A protein that grips DNA poses an awkward problem in recognition, because a binder must satisfy flexible, well-solvated charges while also finding nonpolar surface to bury. The target here, the very short patch repair endonuclease from Pseudomonadota, presented such a mixture, with arginines, lysines, acidic groups and aromatic rings spread largely over helices and loops.

The target's sequence was: MDRLSPERRSWLMSRIRGANTKPEIEVRSMLHRMGYRFRLHRRDLPGTPDIVLPGRGTVVFVHGCFWHGHVCKRTKMPKSRTKYWVEKIETNRSRDSRKRRGIRALGWKVVIVWECELKRPDKLAKKLQRALGD

The starting design, a minibinder of 82 residues, was: MVFDLGGDRMAFVFEKDAITILVEEDGLMLYNEETGRTLRLPNADDASPEQLRQLRELAARPGVSPELRELLEIYLDAADAR

Predicted structure:
Amino acid sequence: MDRLSPERRSWLMSRIRGANTKPEIEVRSMLHRMGYRFRLHRRDLPGTPDIVLPGRGTVVFVHGCFWHGHVCKRTKMPKSRTKYWVEKIETNRSRDSRKRRGIRALGWKVVIVWECELKRPDKLAKKLQRALGD
Amino acid sequence: MVFDLGGDRMAFVFEKDAITILVEEDGLMLYNEETGRTLRLPNADDASPEQLRQLRELAARPGVSPELRELLEIYLDAADAR
């Protein structure tokens, strides 16, 4: 049978239509509540950062922990095909580093927000305040 | 093949199609192994017309595997029902 199992299909539907707030939206909401002005969709910058704060000379990337190689409690490396996944994650890290270098070369500061940091919003807010000033 | 990523996330690897899909907390990330390009899809309610068009094109490709098509159609059906 070429179809997904009923359990996997149900799980997938719940993730696709779930009430979970997108991590980018959570970070934008936090910045808004803290009083910062920001813009989205600056395609003239390398890497197309998720959030741009021109008044603070800062861009913010919101990264999923697994795909971008963040080592944290939420990240689990698959047990099978380990070499494949290690190489894929390293390729992603290299791409991320090139994006950051390009943005910094234009005079911007770069802040990375990892999805796991959203679990401790008070700590994340302090990180953002330190990076952005006021 | 399907890999558990922890945190109620999964990776679906469709080797015949050269496509990997990460199901994350905030949507799907679709990676084309042949081109190295990614397509990030939000939760279906937030999908743009361009994102949906790209997904329909992928689902309509000759030779696309039935399992990949089914996953893509689940997303498209959810987006159409909004």

All structures and effects on binding were inferred by computation, and none was observed in an experiment. Each variant was made by mutating the best binder so far, called the template, and was compared with it.

Under Glu15Asp + Asp26Arg, the interface with the target was predicted to become far stronger. The starting design could not be placed reliably, whereas this variant settled into a defined position. Its Asp15 formed a salt bridge with target Arg81, and its Arg26 lay along target Thr21, Lys22 and Pro23, hydrogen-bonding to the Thr21 backbone and pairing with target Glu26. Both loop residues thus met opposite charges, although their contributions could not be separated. The variant became the template.

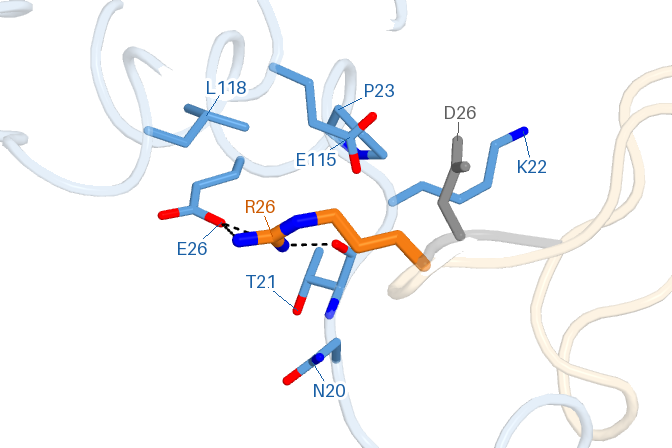
Asp26Arg beside target Thr21, Lys22, Pro23 and Glu26, with the old side chain gray, the new one orange and target residues blue. Throughout, dashed lines are the polar contacts of just the one model drawn; the text follows the consensus of the predictions, so the two can differ.

Phe3Tyr + Glu25Trp rendered the binder less potent in the model. In the first strand, Tyr3 kept phenylalanine's contacts with target Pro78, Arg81 and Trp85 and added a hydrogen bond to Arg81, but no longer met Ser80. Trp25 rested against target Glu115 and Leu118, replacing a salt bridge to target Lys119. Either the lost ion pair or the more polar ring could have been responsible.

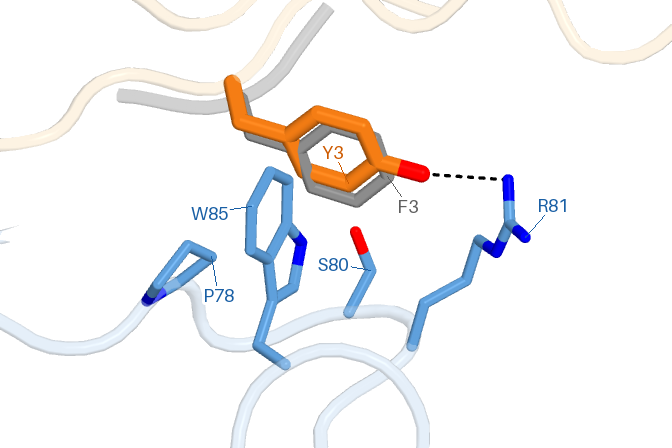
Phe3Tyr among target Pro78, Ser80, Arg81 and Trp85.

In mutant Ala81Gln, predicted target binding was preserved. Alanine in the binder's second helix had only grazed target Arg17, and the longer glutamine hydrogen-bonded to it. Such a bond may gain little when it merely replaces bonds to water. The mutation was not retained.

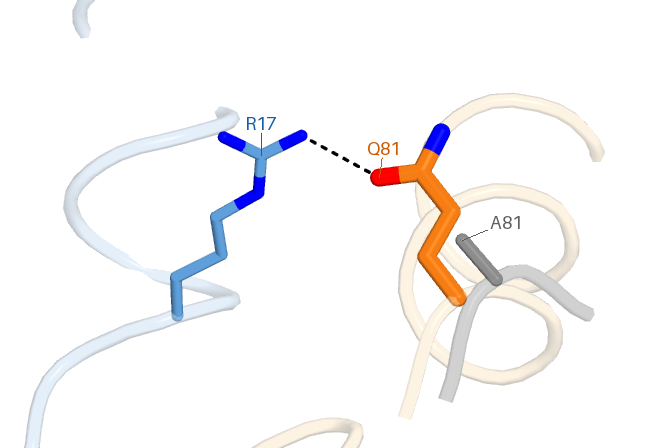
Ala81Gln next to target Arg17.

With Asp8Val, the computed interface became weaker. This loop aspartate had made a hydrogen bond to target Trp11 and a salt bridge to target Arg15. Valine could supply neither and simply leaned against Arg15, which suggested that the site called for a polar partner.

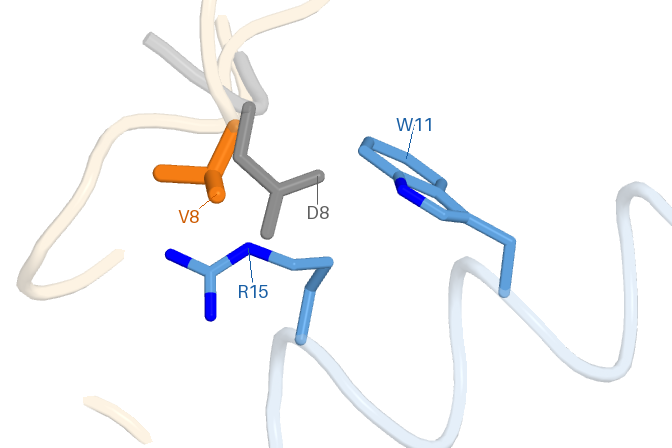
Asp8Val with target Trp11 and Arg15.

Asn43Val left the binder neither more nor less potent by prediction. The loop asparagine had hydrogen-bonded to the backbone of target Gly18 and Asn20, while valine kept only the packing against Gly18. Those hydrogen bonds apparently contributed little on balance, and the template stayed as it was.

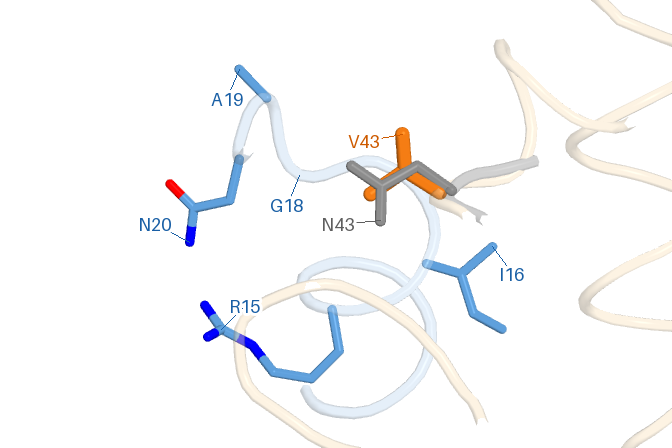
Asn43Val near target Gly18, Ala19 and Asn20.

In mutant Leu5Tyr + Met10Arg, modelled target binding was enhanced. Like leucine, Tyr5 lay against target Phe66 and Pro78 and shared a main-chain hydrogen bond with target Lys76, though its ring may have filled the patch better. In the second strand, Arg10 kept methionine's contact with target Trp11 and added a salt bridge to target Glu7, as a long chain with a charged tip can. Both mutations were carried forward, with the credit unresolved.

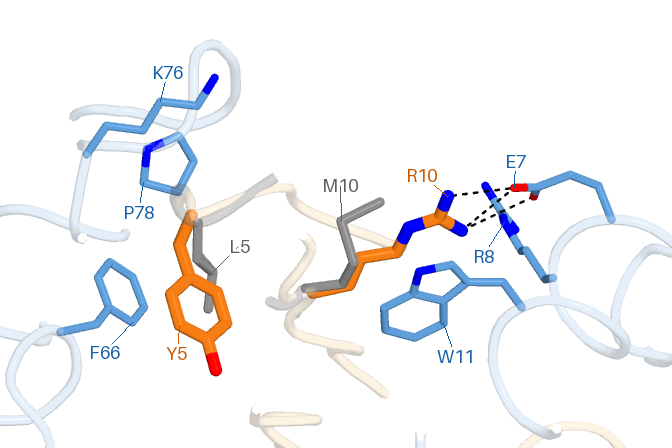
Leu5Tyr + Met10Arg with target Glu7, Trp11, Phe66, Lys76 and Pro78.

Under Tyr5Leu + Arg26Asp, which restored two starting residues, the predicted interface grew weaker. Position 5 kept the same partners. Asp26 still touched target Asn20, Lys22 and Pro23, but lacked arginine's hydrogen bond to the target Thr21 backbone and its salt bridge to target Glu26. That loss was the more visible explanation, although the smaller side chain at position 5 may also have mattered.

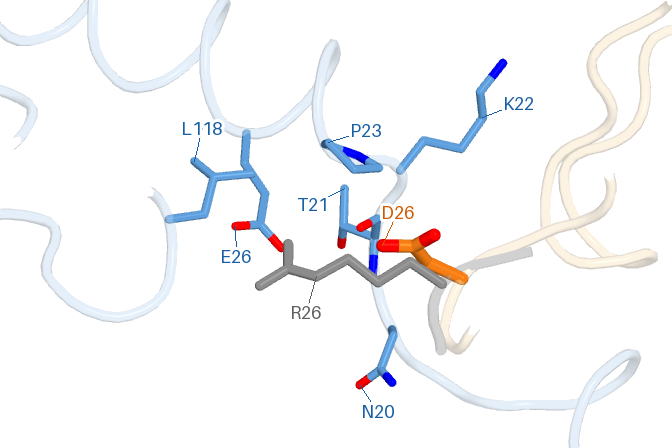
Arg26Asp beside target Asn20, Thr21, Lys22, Pro23 and Glu26.

Asp8Ile + Glu25Pro was predicted to render the binder far less potent, and no reliable complex emerged. In the template, Asp8 had hydrogen-bonded to target Trp11, and Glu25 had paired with target Arg74 and Lys119. Removing both carboxylates from a basic neighbourhood was probably costly, and proline may also have distorted its loop.

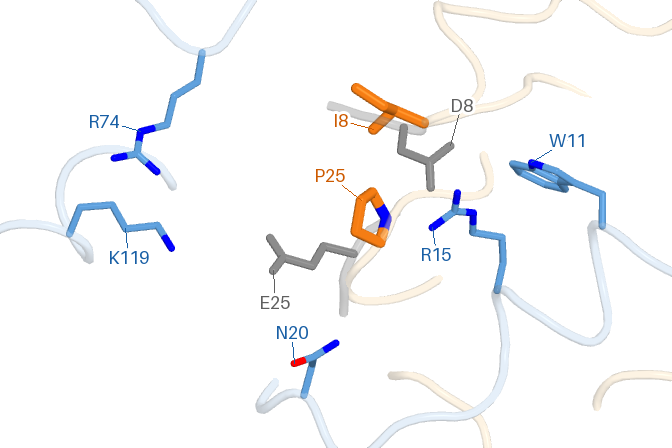
Asp8Ile + Glu25Pro with target Trp11, Arg15, Asn20, Arg74 and Lys119.

In mutant Arg9Tyr, computed target binding was greatly diminished, and the binder's placement became uncertain. Despite lying near the like charge of target Arg74, the binder's Arg9 had hydrogen-bonded to that residue's backbone and to target Thr75. A rigid phenol presumably could not reproduce the reach and hydrogen-bonding geometry of arginine from this strand position.

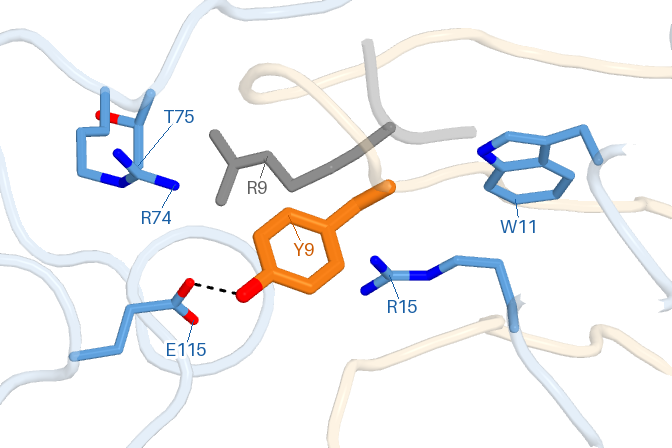
Arg9Tyr near target Arg74, Thr75 and Glu115.

With Phe3Met + Arg40Thr, the modelled interface became far weaker and lost its definition. Phe3 had nestled among target Pro78, Ser80, Arg81 and Trp85. Arg40, in the fifth strand, had reached the carboxylate of target Asp50 and the backbone of target Val62. Methionine lacked the flat ring, and threonine both the length and the charge, so either could have accounted for the result.

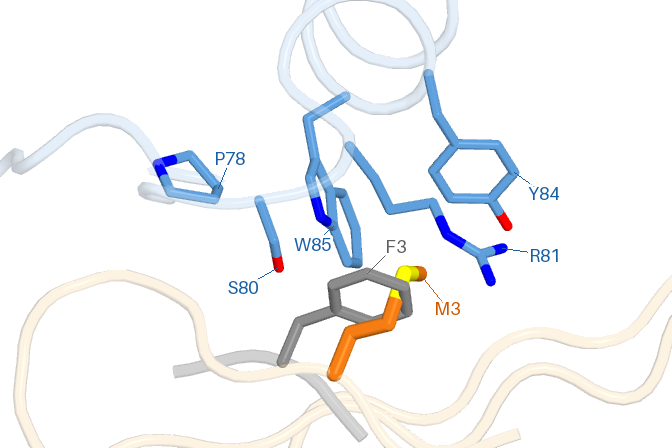
Phe3Met among target Pro78, Ser80, Arg81, Tyr84 and Trp85.

Arg10Ala made no appreciable difference to the binder's expected potency. Alanine still touched target Trp11 but gave up the salt bridge to target Glu7. Elsewhere, binder Asp4 switched from target Lys76 to Arg8, and binder Asp15 parted from target Arg81. The bridge to Glu7 therefore seemed dispensable, pointing indirectly to Tyr5 as the source of the earlier gain. The template kept Arg10.

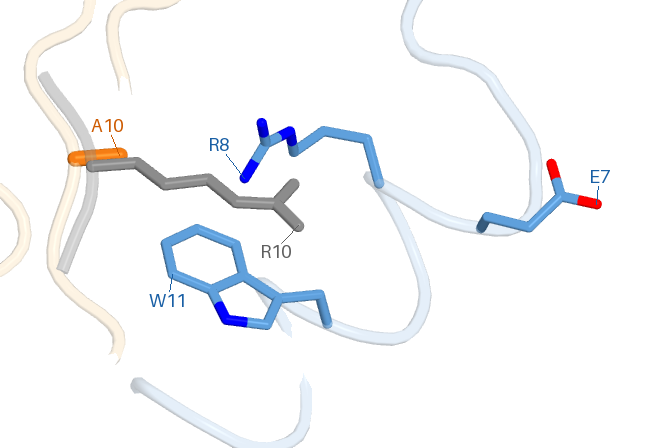
Arg10Ala with target Glu7, Arg8 and Trp11.

In mutant Leu22Phe + Arg40Ile, predicted target binding was sharply diminished, leaving no trustworthy arrangement to inspect. Leu22, in the third strand, had fitted against target Phe66 and Trp67, where a larger ring might have been crowded. Isoleucine also could not make the polar contacts of Arg40, so phenylalanine could not be judged alone.

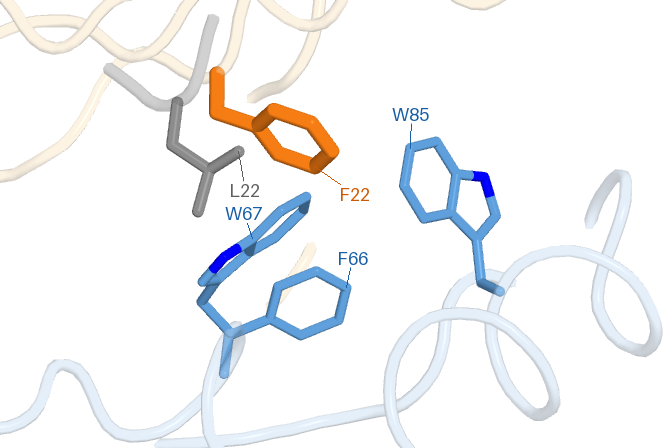
Leu22Phe beside target Phe66, Trp67 and Trp85.

Under Asn43Lys, the interface was computed to become stronger. In this template, asparagine had touched target Ile16 and Arg17 and hydrogen-bonded to the Gly18 backbone, whereas lysine lay along target Gly18, Ala19 and Asn20. Binder Ala44 now met target Ile16, and binder Asp45 gained a main-chain hydrogen bond with target Gly18. Lysine formed no salt bridge, so the benefit probably came from better seating of the whole loop. This variant became the template.

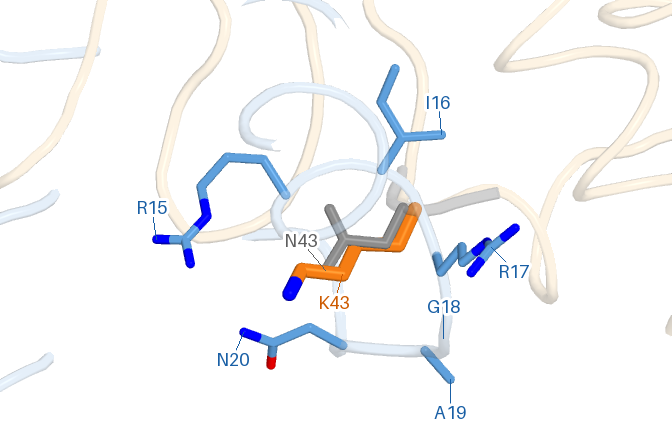
Asn43Lys along the target segment from Arg15 to Asn20.

Arg40Glu rendered the binder far less potent in the prediction. Arginine had paired with target Glu24 and Asp50 and hydrogen-bonded to the target Val62 backbone. Glutamate found a salt bridge with target Lys22, but forfeited those contacts and brought negative charge close to target Glu24. As a lone mutation, it isolated the importance of position 40 and suggested that this acidic patch needed a cation.

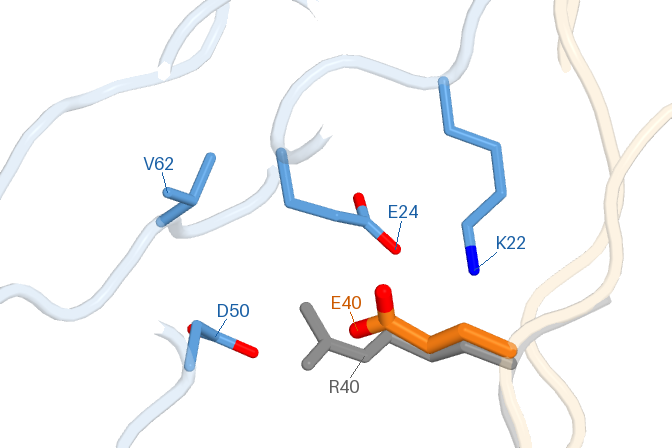
Arg40Glu with target Lys22, Glu24, Asp50 and Val62.

In mutant Phe12Leu + Tyr31Arg, modelled target binding was severely diminished, and no dependable binding mode was found. Phe12 had covered target Trp11 and Leu12, and Tyr31 had rested on target Trp67. Each mutation took an aromatic ring from a strand facing a tryptophan, plausibly eroding the nonpolar contact, though their separate costs remained unknown.

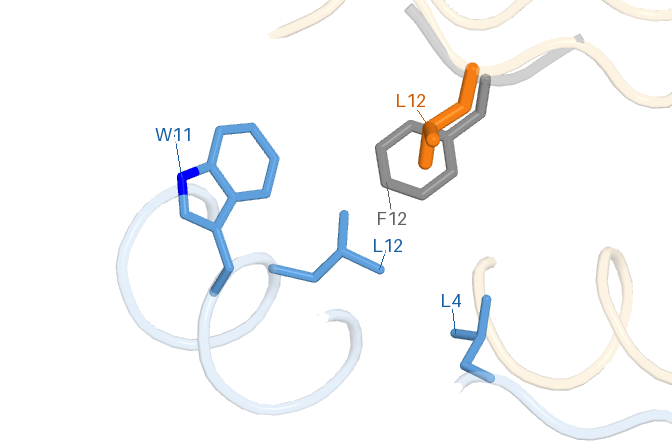
Phe12Leu with target Leu4, Trp11 and Leu12, the variant superimposed on the earlier design's pose.

With Lys43Pro, the predicted interface became far weaker. Of lysine's target partners, proline kept only Gly18. Binder Ala44 also withdrew from target Ile16, Phe12 from target Leu12, and Leu22 from target Phe66. Since valine had been tolerated in an earlier template with equally sparse contact, proline's constraint on the backbone was a likelier cause than the lost packing alone.

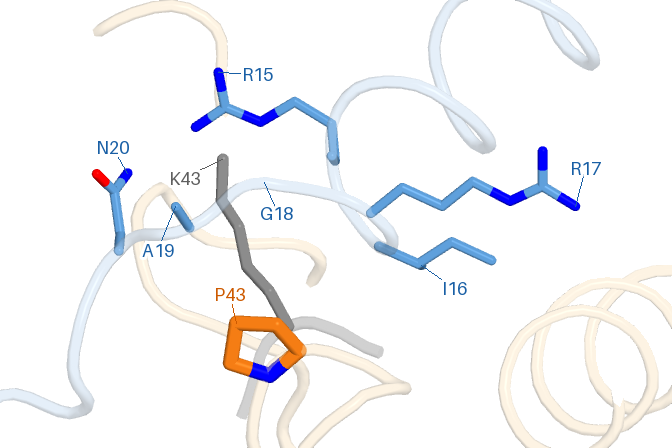
Lys43Pro beside the target segment from Arg15 to Asn20.

Gly6Asp + Arg40Asp left the binder far less potent in the calculation. Gly6 had only brushed target Arg74 and Lys76, while Arg40 had engaged the acidic patch; neither aspartate held a consistent contact. Binder Tyr5 and Arg9 lost hydrogen bonds to the target backbone, and binder Asp8 lost its bridge to target Arg15. Charge reversal at position 40 and disturbance around the first strand may both have contributed.

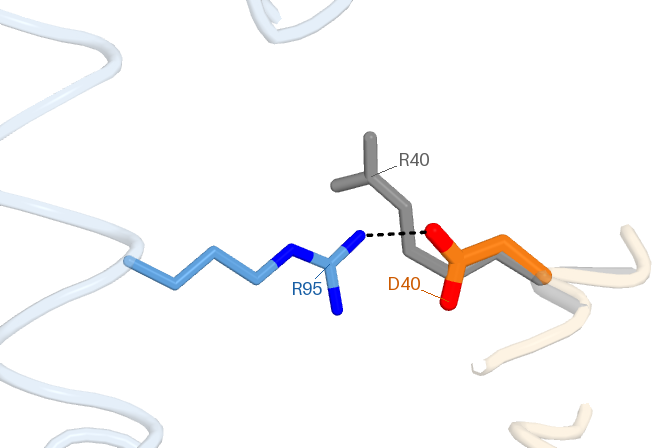
Arg40Asp with target Arg95, the old binder superimposed on the new pose.

In mutant Asp45Tyr + Gln51Trp, expected target binding was greatly diminished. Asp45 had lain against target Gly18 and Ala19, with a main-chain hydrogen bond to Gly18, whereas tyrosine merely skimmed target Thr21 and Lys22. In the first helix, Gln51 had scarcely reached target Lys22, and tryptophan found no lasting partner. The added bulk may have unseated the loop, but neither mutation was tested alone.

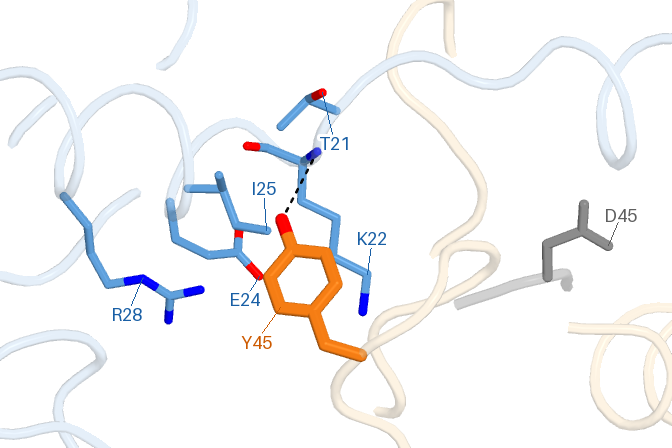
Asp45Tyr near target Thr21, Lys22 and Glu24, the old binder superimposed on the new pose.

The best design overall carried Leu5Tyr + Met10Arg + Glu15Asp + Asp26Arg + Asn43Lys. It had a confidently modelled interface and was predicted to bind far better than the starting design.

Its sequence was: MVFDYGGDRRAFVFDKDAITILVEERGLMLYNEETGRTLRLPKADDASPEQLRQLRELAARPGVSPELRELLEIYLDAADAR

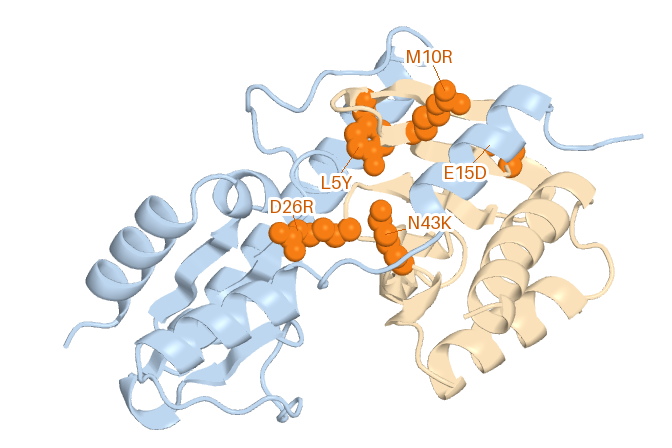
The whole final complex, with the target pale blue, the binder pale orange and side chains that differ from the start as orange spheres.

Taken together, the predictions favored a nonpolar strand face accompanied by well-placed charges. Binder Phe3 and Tyr5 covered the region around target Pro78, Phe12 met target Trp11 and Leu12, and Leu22, Met29 and Tyr31 gathered at target Trp67. The preferred designs had aromatic rings at binder positions 3, 5, 12 and 31 and leucine at 22, although that evidence came from paired mutations. The binder's second helix added untested packing, with Leu71, Ile74 and Tyr75 against the stretch from target Leu12 to Ile16.

Among the binder's polar positions, the predictions most clearly favored arginine at 40 for target Glu24 and Asp50, arginine at 9 for the target Arg74 backbone and Thr75, and aspartate at 8 for target Trp11 and Arg15. They also preferred lysine at 43, in a loop whose backbone could pair with target Ile16 and Gly18. Arginine at 26 and carboxylates at 15 and 25 had support only from combined changes, while positions 10 and 81 tolerated substitution. The changes to avoid, by prediction, were an acid at 40, tyrosine at 9, a branched nonpolar residue at 8 and proline at 43, and, less certainly, short neutral side chains at 40 or bulky rings at 25 and 45.